# Designing a nanobody against a CDI immunity protein

A methionine on a loop marks this site, alongside helices that mix greasy and charged side chains. The target is a CDI immunity protein domain-containing protein from Bacillales, possibly just one domain of it, and the binder is a nanobody.

Target sequence: MSEEVFIIEEFSEKVELMRLYYKIIGDGKFMEAIENFKNKQGFGIDPVCCIFANEYQPGEEGYFGETGVNFSIQPPMAEVEENAIVDENVFFQYLTEAGEDYLTRRPQDRTRVEVSLKELKEILNLS

Starting nanobody: DVQLVESGGGLVQPGGSLRLSCAASESISSIRFMAWYRQGPGEQRELVAVIFLYGGTNYADSVKGRFTISRDNAKNMVYLLMSNLRPEDTAVYYCNRIGPDPWGQGTQVTVSS

In silico complex, binder last:
């Protein structure tokens, strides 16, 4: 069988994949994902993954450039691997959205989430 | 916003089956992900199943092998076939896409002898 890799170009479709990512990893893994992100390391569970550009070297399979974050969905959930590549500002925007959603269910974690996101924003040097 | 109407819930004995339906107010043929969620008594709403536009699926571990999500884009419908039901499957079931759309009223499934 031929396997294709698909790069999502429409921003709204990238947003859908990012939102799906956080729903699939769930509340139980949300804080673990943030801890990985603070080390500029990705986090994934079947069938979704989030990978930072620094995790690849030029020429490696999966390399998508020197900066950014790639959200992907793998077969068999998707017919072919699909990839949503976004810059770190967009990554942080939708992580913040996911954090607000998480806090609607776990409001007791507000301080922990807010501190972690502030630390991550500093690590990513976002303006 | 897409409006979604869930139906097909009811009272069923353990080991029984139900088929839930979700009617969308707009065409779903361009909506990449449709999902079923559930919320049990005193519990948080949880993702149960997701179906990709082209047919791929993902299921929560608690329902894997027992539930089947499907979609009929021509009829603008999403379905959840539930088999071998257990008391812990008792919940209000909701259909939605992956996005900020409002939740419908849901459909109650009660598994009790």

Every structure and outcome here is a computed view of the interface, with no laboratory measurement behind it. Numbering runs sequentially along each chain and follows no antibody scheme.

At the start, the binder's CDR1 places R32 between the target's E13 and E82, and F33 against the target's L20, I73 and M77. CDR2 covers the target's P47, M77 and A78, CDR3 meets its R19 and L20, and the framework reaches its K23 and R105. Each candidate mutates the incumbent, the best design so far, and is compared with it.

## Candidate 1

Problem: What does G to Y at position 99, in CDR3, do?

Solution: The candidate is predicted to bind worse. The binder's G99 only grazes the target's R19, and with tyrosine there is no reliable pose. A large ring may not fit this spot. The starting design remains the incumbent.

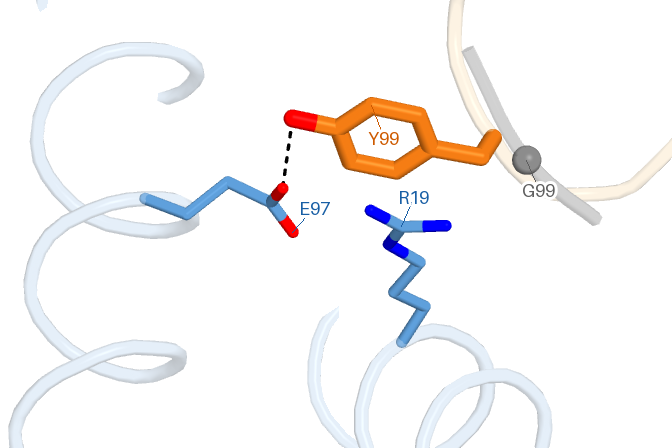
G to Y at position 99 near the target's R19 and E97, with the old side chain gray, the new one orange and target residues blue. The close-ups each come from a single predicted structure, whose polar contacts are dashed; the text goes by what most predictions agree on, which may be fewer bonds.

## Candidate 2

Problem: How does G to T at position 56, in CDR2, fare?

Solution: Predicted binding is weaker, and the mutation is dropped. The glycine lightly brushes the target's P76 and M77, while the threonine variant cannot be placed with confidence. Its branched side chain may crowd the target or restrict the binder's turn.

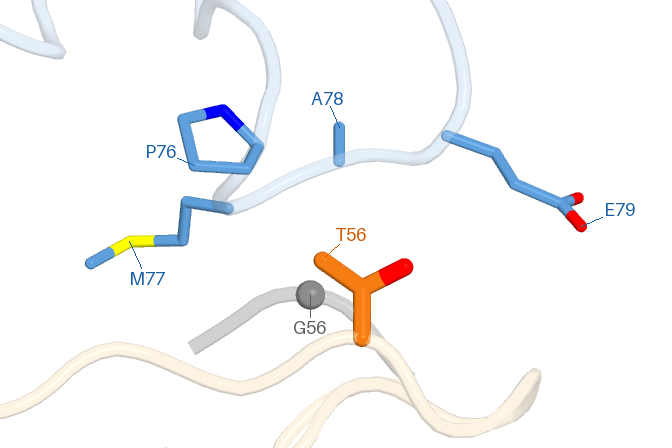
G to T at position 56 beside the target's P76, M77, A78 and E79.

## Candidate 3

Problem: What follows from V to P at position 50 (CDR2) with P to R at position 100 (CDR3)?

Solution: The predicted effect is negative. The binder's V50 rests on the target's L20 and M77, and its P100 skims the target's R19. No dependable pose emerges after the mutations. Proline could distort the backbone, or arginine could repel R19, but the two cannot be separated. The incumbent stays.

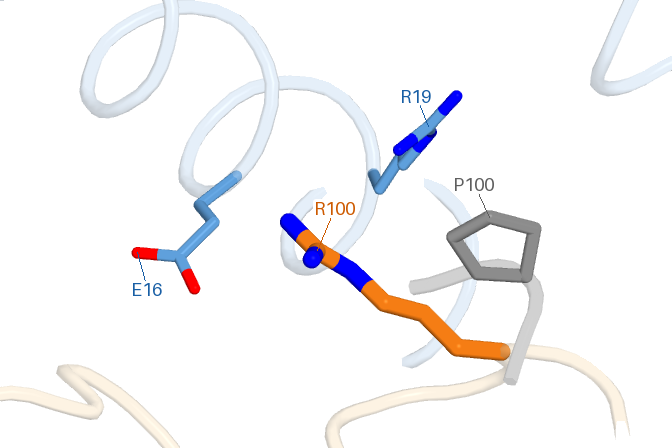
P to R at position 100, overlaid on the incumbent's pose near the target's E16 and R19.

## Candidate 4

Problem: What happens with N to S at position 58, in CDR2?

Solution: This design is expected to be a weaker binder and is set aside. The asparagine lies against the target's P47, whereas serine leaves the pose uncertain. The shorter side chain plausibly gives up that contact.

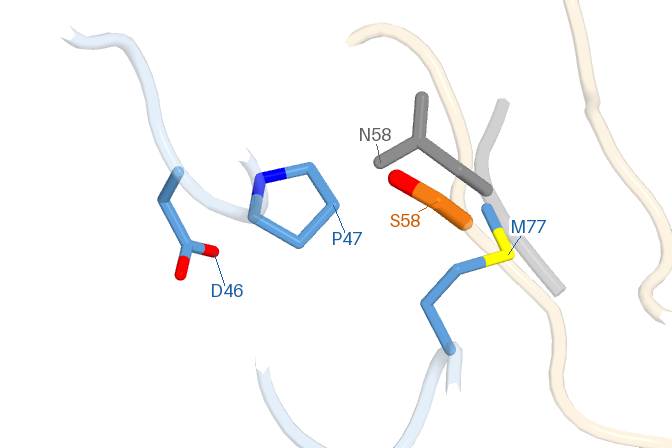
N to S at position 58 near the target's D46, P47 and M77.

## Candidate 5

Problem: How do Y to H at position 54 and N to R at position 58 affect CDR2?

Solution: The pair is predicted to bind worse. The binder's Y54 has only a glancing contact with the target's E79, and its N58 meets the target's P47. The new design has no trustworthy pose. A charge may suit the proline surface poorly, though histidine could also be responsible. Neither mutation is kept.

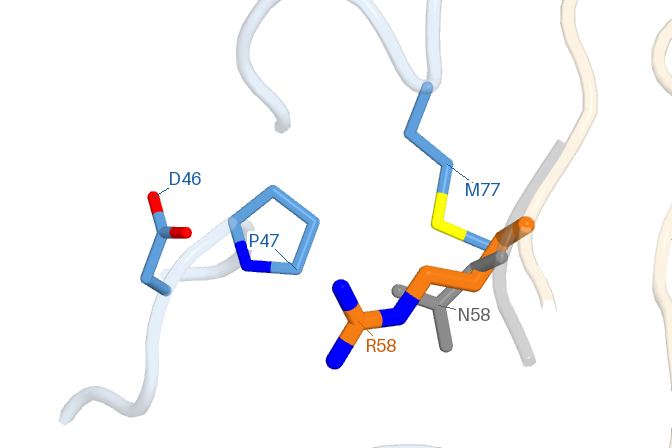
N to R at position 58 near the target's D46, P47 and M77.

## Candidate 6

Problem: What comes of L to T at position 53 with N to Y at position 58, both in CDR2?

Solution: Predicted binding is much stronger. Where asparagine meets only the target's P47, the binder's Y58 spans I24, P47 and M77, a nonpolar patch well suited to a broad ring. Position 53 makes no lasting contact either way, so tyrosine is the likelier cause, although it is not tested alone.

The binder's Y54 and P100 also settle against the target's E79 and R19 respectively, while its Q44 loses a hydrogen bond to the backbone of the target's R105. Both mutations enter the new incumbent.

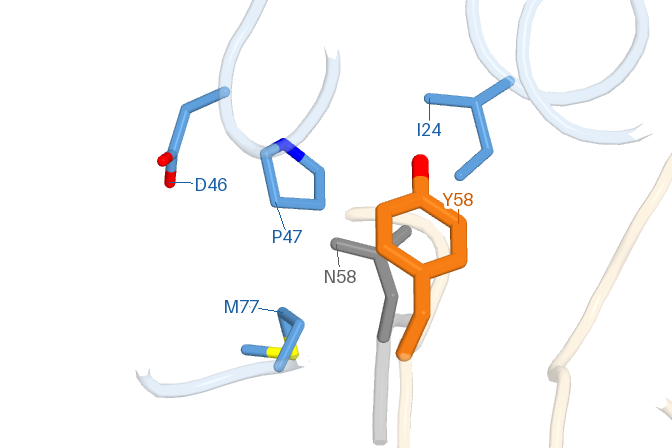
N to Y at position 58 among the target's I24, D46, P47 and M77.

## Candidate 7

Problem: What is the combined effect of F to R at position 52, Y to K at position 54 and G to D at position 99?

Solution: Predicted binding is about unchanged. The binder's R52 keeps the phenylalanine's contacts with the target's M77 and A78, loses I73 and forms a salt bridge with E82. The binder's D99 pairs with the target's R19 but sits near the like-charged E16, which the binder's R32 now engages. Lysine gives up the tyrosine's contacts with the target's A78 and E79. Gains and losses may cancel, and the incumbent stays.

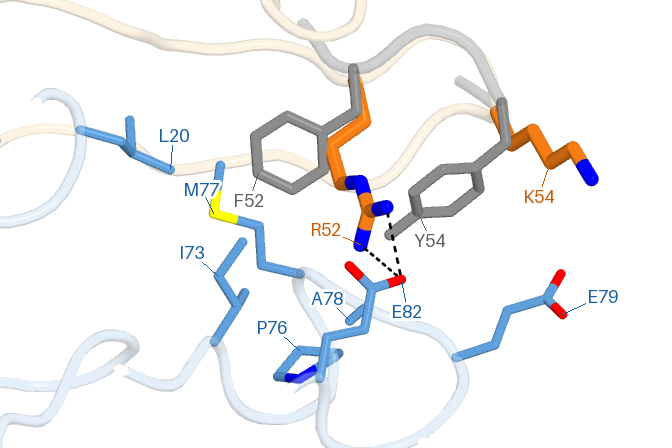
F to R at position 52 and Y to K at position 54 near the target's I73, M77, A78, E79 and E82.

## Candidate 8

Problem: What does F to Y at position 33, in CDR1, do?

Solution: The predicted effect is negative. Tyrosine keeps the ring's contacts with the target's E16 and L20, adds L17 and I73, and hydrogen bonds to E82. Nearby, the binder's R32 trades packing on the target's E13 for a salt bridge with it, and the binder's Y54 leaves the target's E79. These mostly richer contacts do not explain the result. The mutation is not kept.

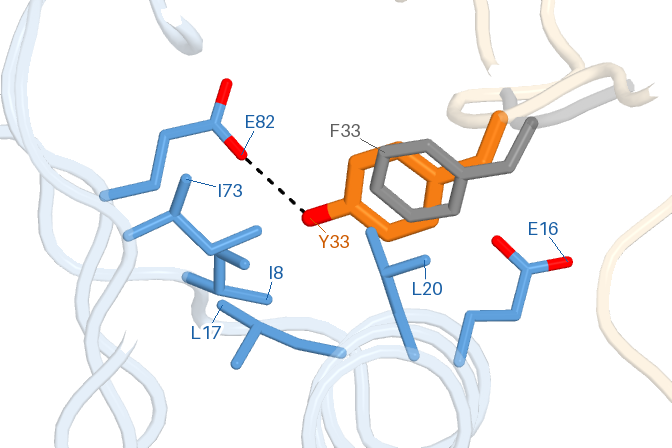
F to Y at position 33 among the target's E16, L17, L20, I73 and E82.

## Candidate 9

Problem: How does the binder fare with F to V at position 33, Y to K at position 54 and Y to V at position 58?

Solution: It is expected to be a far weaker binder, so the incumbent stands. Three rings disappear: F33 from the target's E16 and L20, Y54 from A78 and E79, and Y58 from I24, P47 and M77. No credible pose remains, probably because so much packing surface goes at once.

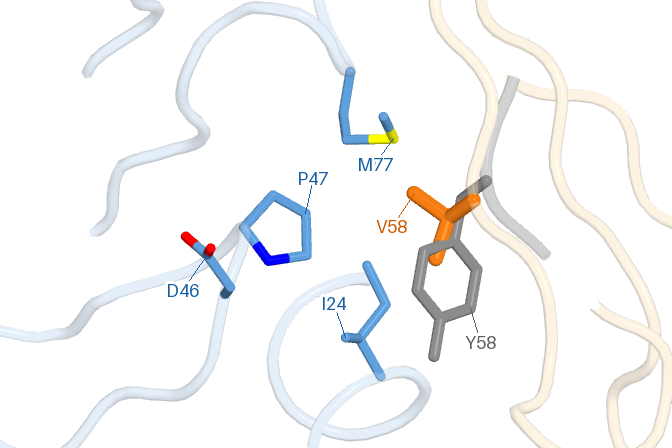
Y to V at position 58 near the target's I24, D46, P47 and M77.

## Candidate 10

Problem: What results from F to Y at position 33, F to R at position 52 and G to D at position 99?

Solution: This candidate is predicted to bind far better and becomes the incumbent. The binder's Y33 covers the target's E16 and L20, as phenylalanine does. Its R52 preserves packing on the target's I73, M77 and A78 while adding a salt bridge to E82. Its D99 pairs with the target's R19, despite the nearby E16. The binder's R32 leaves the target's E82 to bridge E13 and E16.

The charges seem better matched, but context matters. Y33 alone has a negative predicted effect, and the other two mutations are neutral alongside K54 in candidate 7. The credit belongs to the combination.

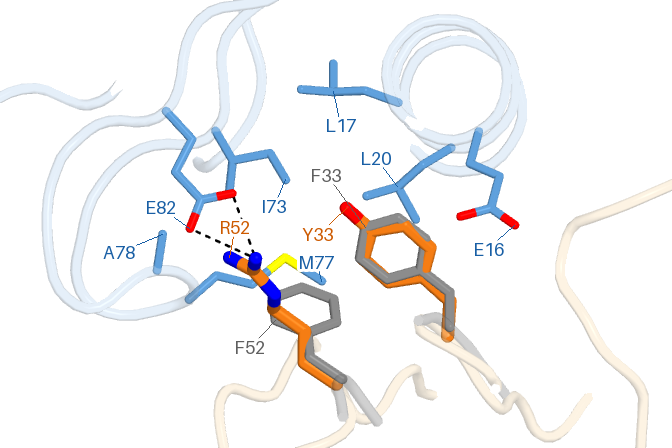
F to R at position 52 and F to Y at position 33 near the target's E16, L20, I73, M77 and E82.

## Candidate 11

Problem: What happens with R to S at position 52?

Solution: The predicted effect is roughly neutral. Serine only brushes the target's M77, giving up the arginine's packing and its salt bridge to E82. The binder's Y33 gains contact with the target's M77, though the binder's Y58 loses it. The contacts do not explain this tolerance, but the salt bridge appears dispensable. The incumbent keeps R52.

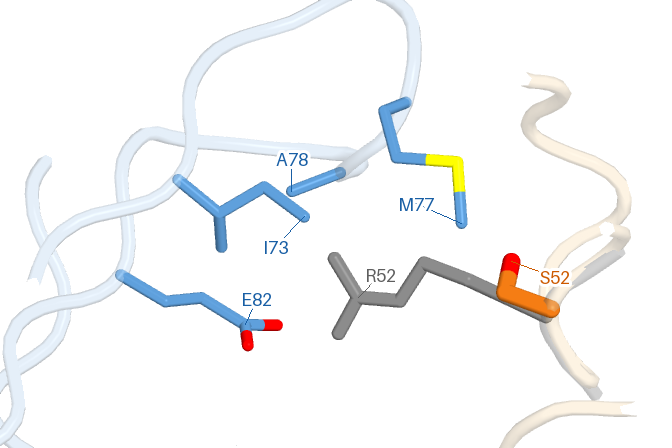
R to S at position 52 near the target's I73, M77, A78 and E82.

## Candidate 12

Problem: What does D to G at position 101, in CDR3, do?

Solution: Predicted binding is stronger, and this becomes the incumbent. Neither residue holds a contact with the target, so any cause is probably indirect. Glycine may relax CDR3, or losing a negative charge may help against a glutamate-rich site.

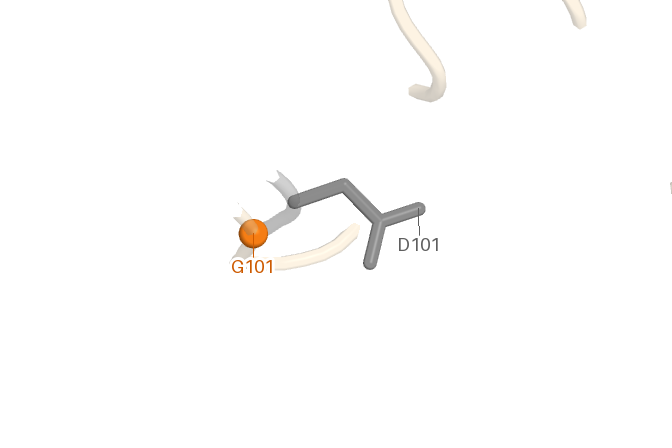
D to G at position 101, with no target residue close enough to be drawn.

## Candidate 13

Problem: What follows from R to W at position 32, V to R at position 50 and R to Y at position 52?

Solution: The design is predicted to bind much worse and is discarded. In the incumbent, R32 bridges the target's E13 and E16, V50 rests on L20 and M77, and R52 pairs with E82 while hydrogen bonding to the M77 backbone. The variant yields no reliable pose. Losing both ion-pairing arginines and putting a charge on a greasy surface could each contribute.

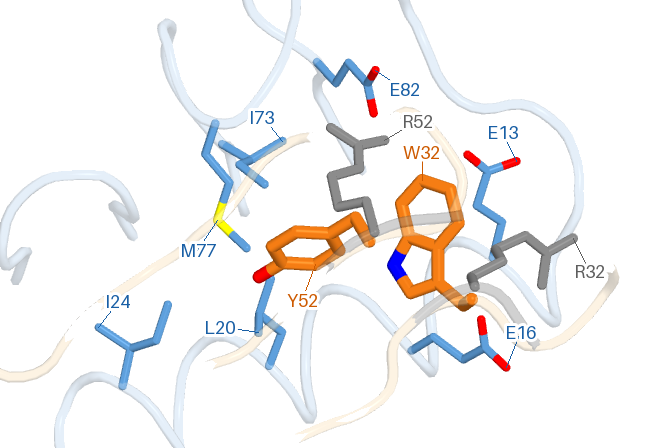
R to W at position 32 and R to Y at position 52, overlaid on the incumbent's pose near the target's E13, E16, M77 and E82.

## Candidate 14

Problem: How does R to Y at position 52 fare alone?

Solution: Predicted binding is weaker, so R52 stays. Tyrosine still touches the target's M77 and A78 and hydrogen bonds to E82, but loses I73, the salt bridge and the bond to the M77 backbone. Since serine is tolerated in candidate 11, lost charge is an incomplete explanation. The rigid ring may fit awkwardly in these surroundings.

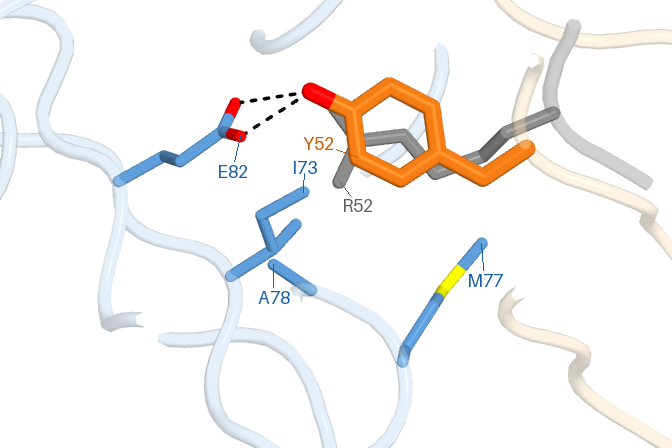
R to Y at position 52 near the target's I73, M77, A78 and E82.

## Candidate 15

Problem: What do R to Y at position 32 and Y to M at position 33 do to CDR1?

Solution: The predicted effect is strongly negative. The binder's Y32 touches the target's I8, E13 and E16 and hydrogen bonds to E82, but cannot replace the arginine's salt bridges. Its M33 lies on the target's L17 and L20, with a backbone hydrogen bond to E16. Farther off, the binder's L47 loses the target's K23 and I24, and its V50 loses the target's L20. This suggests a shifted fit, and neither mutation is kept.

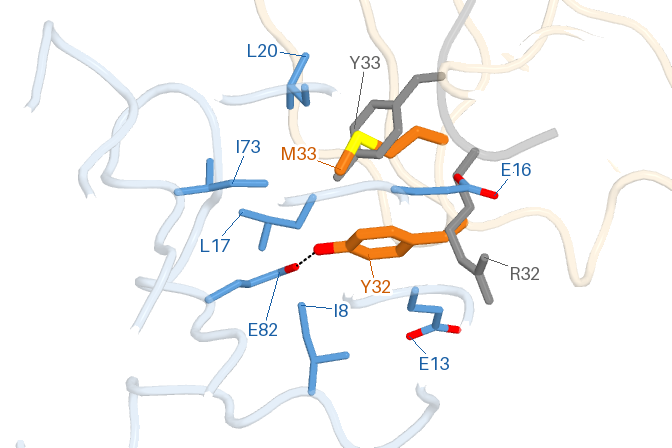
R to Y at position 32 and Y to M at position 33 near the target's I8, E13, E16, L20 and E82.

## Candidate 16

Problem: What comes of R to S at position 32, Y to F at position 33 and R to L at position 52?

Solution: A much weaker binder is expected, and the incumbent holds. The mutations remove the arginines that pair with the target's E13, E16 and E82, and the pose becomes uncertain. Earlier incumbents carry F33, and position 52 tolerates serine, so losing R32 is the leading suspect, though unproven.

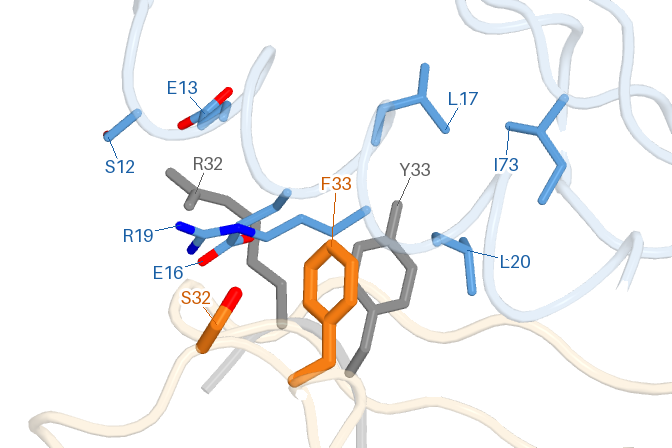
Y to F at position 33 and R to S at position 32 near the target's E13, E16, L17 and L20.

## Candidate 17

Problem: What is the effect of R to F at position 52, Y to L at position 58 and D to Q at position 99?

Solution: Predicted binding is far weaker, and no convincing pose appears. The binder gives up the charges facing the target's E82 and R19, along with the ring across I24, P47 and M77. Any of these losses could matter. The incumbent is unchanged.

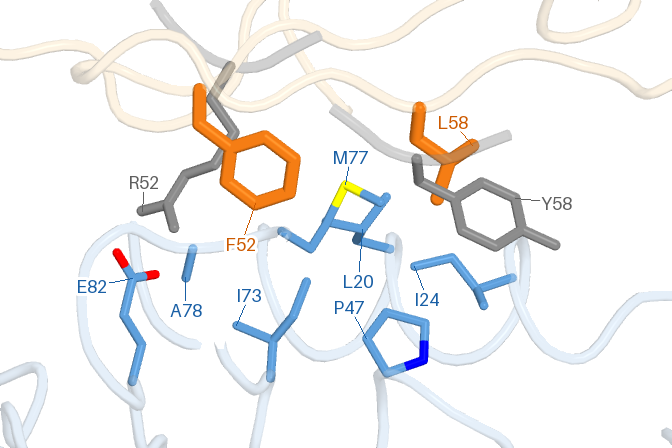
R to F at position 52 and Y to L at position 58 near the target's I24, P47, M77 and E82.

## Candidate 18

Problem: How do Y to M at position 58, I to P at position 98 and P to V at position 100 fare together?

Solution: The candidate is predicted to bind far worse and is dropped. In the incumbent, Y58 covers the target's I24, P47 and M77, I98 lies along E16, R19, L20 and K23, and P100 rests on R19. The variant cannot be positioned confidently. Moving the proline may reshape CDR3 just as CDR2 loses a ring.

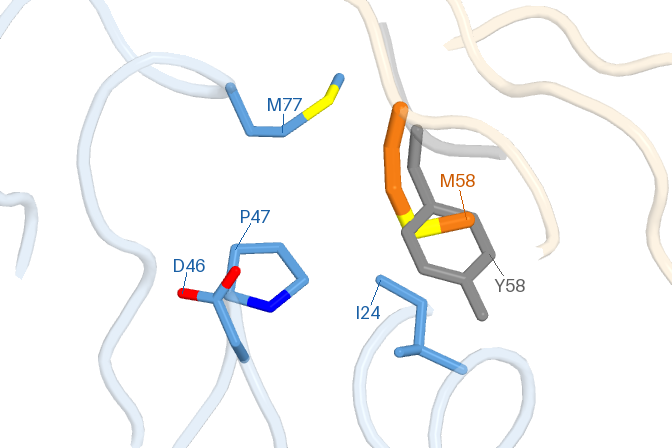
Y to M at position 58 near the target's I24, D46, P47 and M77.

## What this target wants

Candidate 12 is the best design overall, with a confidently modelled interface and much stronger predicted binding than the start. It differs from the start in carrying Y33, R52, T53, Y58, D99 and G101.

Final nanobody: DVQLVESGGGLVQPGGSLRLSCAASESISSIRYMAWYRQGPGEQRELVAVIRTYGGTYYADSVKGRFTISRDNAKNMVYLLMSNLRPEDTAVYYCNRIDPGPWGQGTQVTVSS

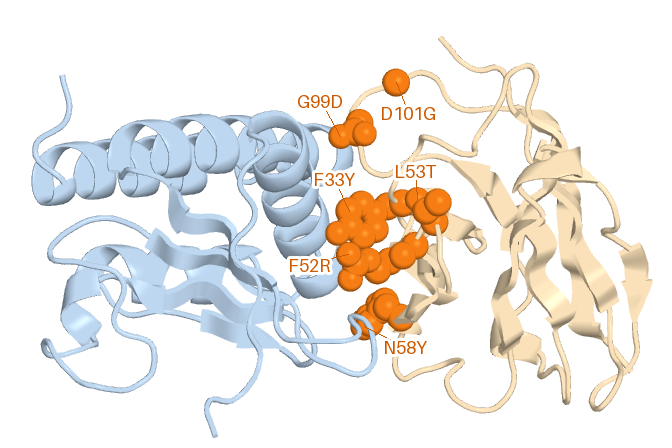
The whole final complex, with the target pale blue, the binder pale orange and side chains that differ from the start as orange spheres.

The predictions favor a nonpolar center covering the target's L20, I24, P47 and M77. The binder supplies it with tyrosine at position 58, an aromatic ring at 33, and hydrophobic L47, V50 and I98. Around that center they favor matched charges: the binder's R32 against the target's E13 and E16, and its D99 against the target's R19. Position 52 is more forgiving, accepting arginine toward the target's E82 or a small serine. Glycine is preferred to aspartate at 101, outside the interface.

The predictions disfavor tyrosine at 52 or 99, threonine at 56 and serine at 58. Designs that replace R32, V50, Y58 or I98 also fare poorly, although each of those carries other mutations too. Extra contacts alone are no guarantee, and the predictions favor Y33 only in the company of its tested partners, R52 and D99.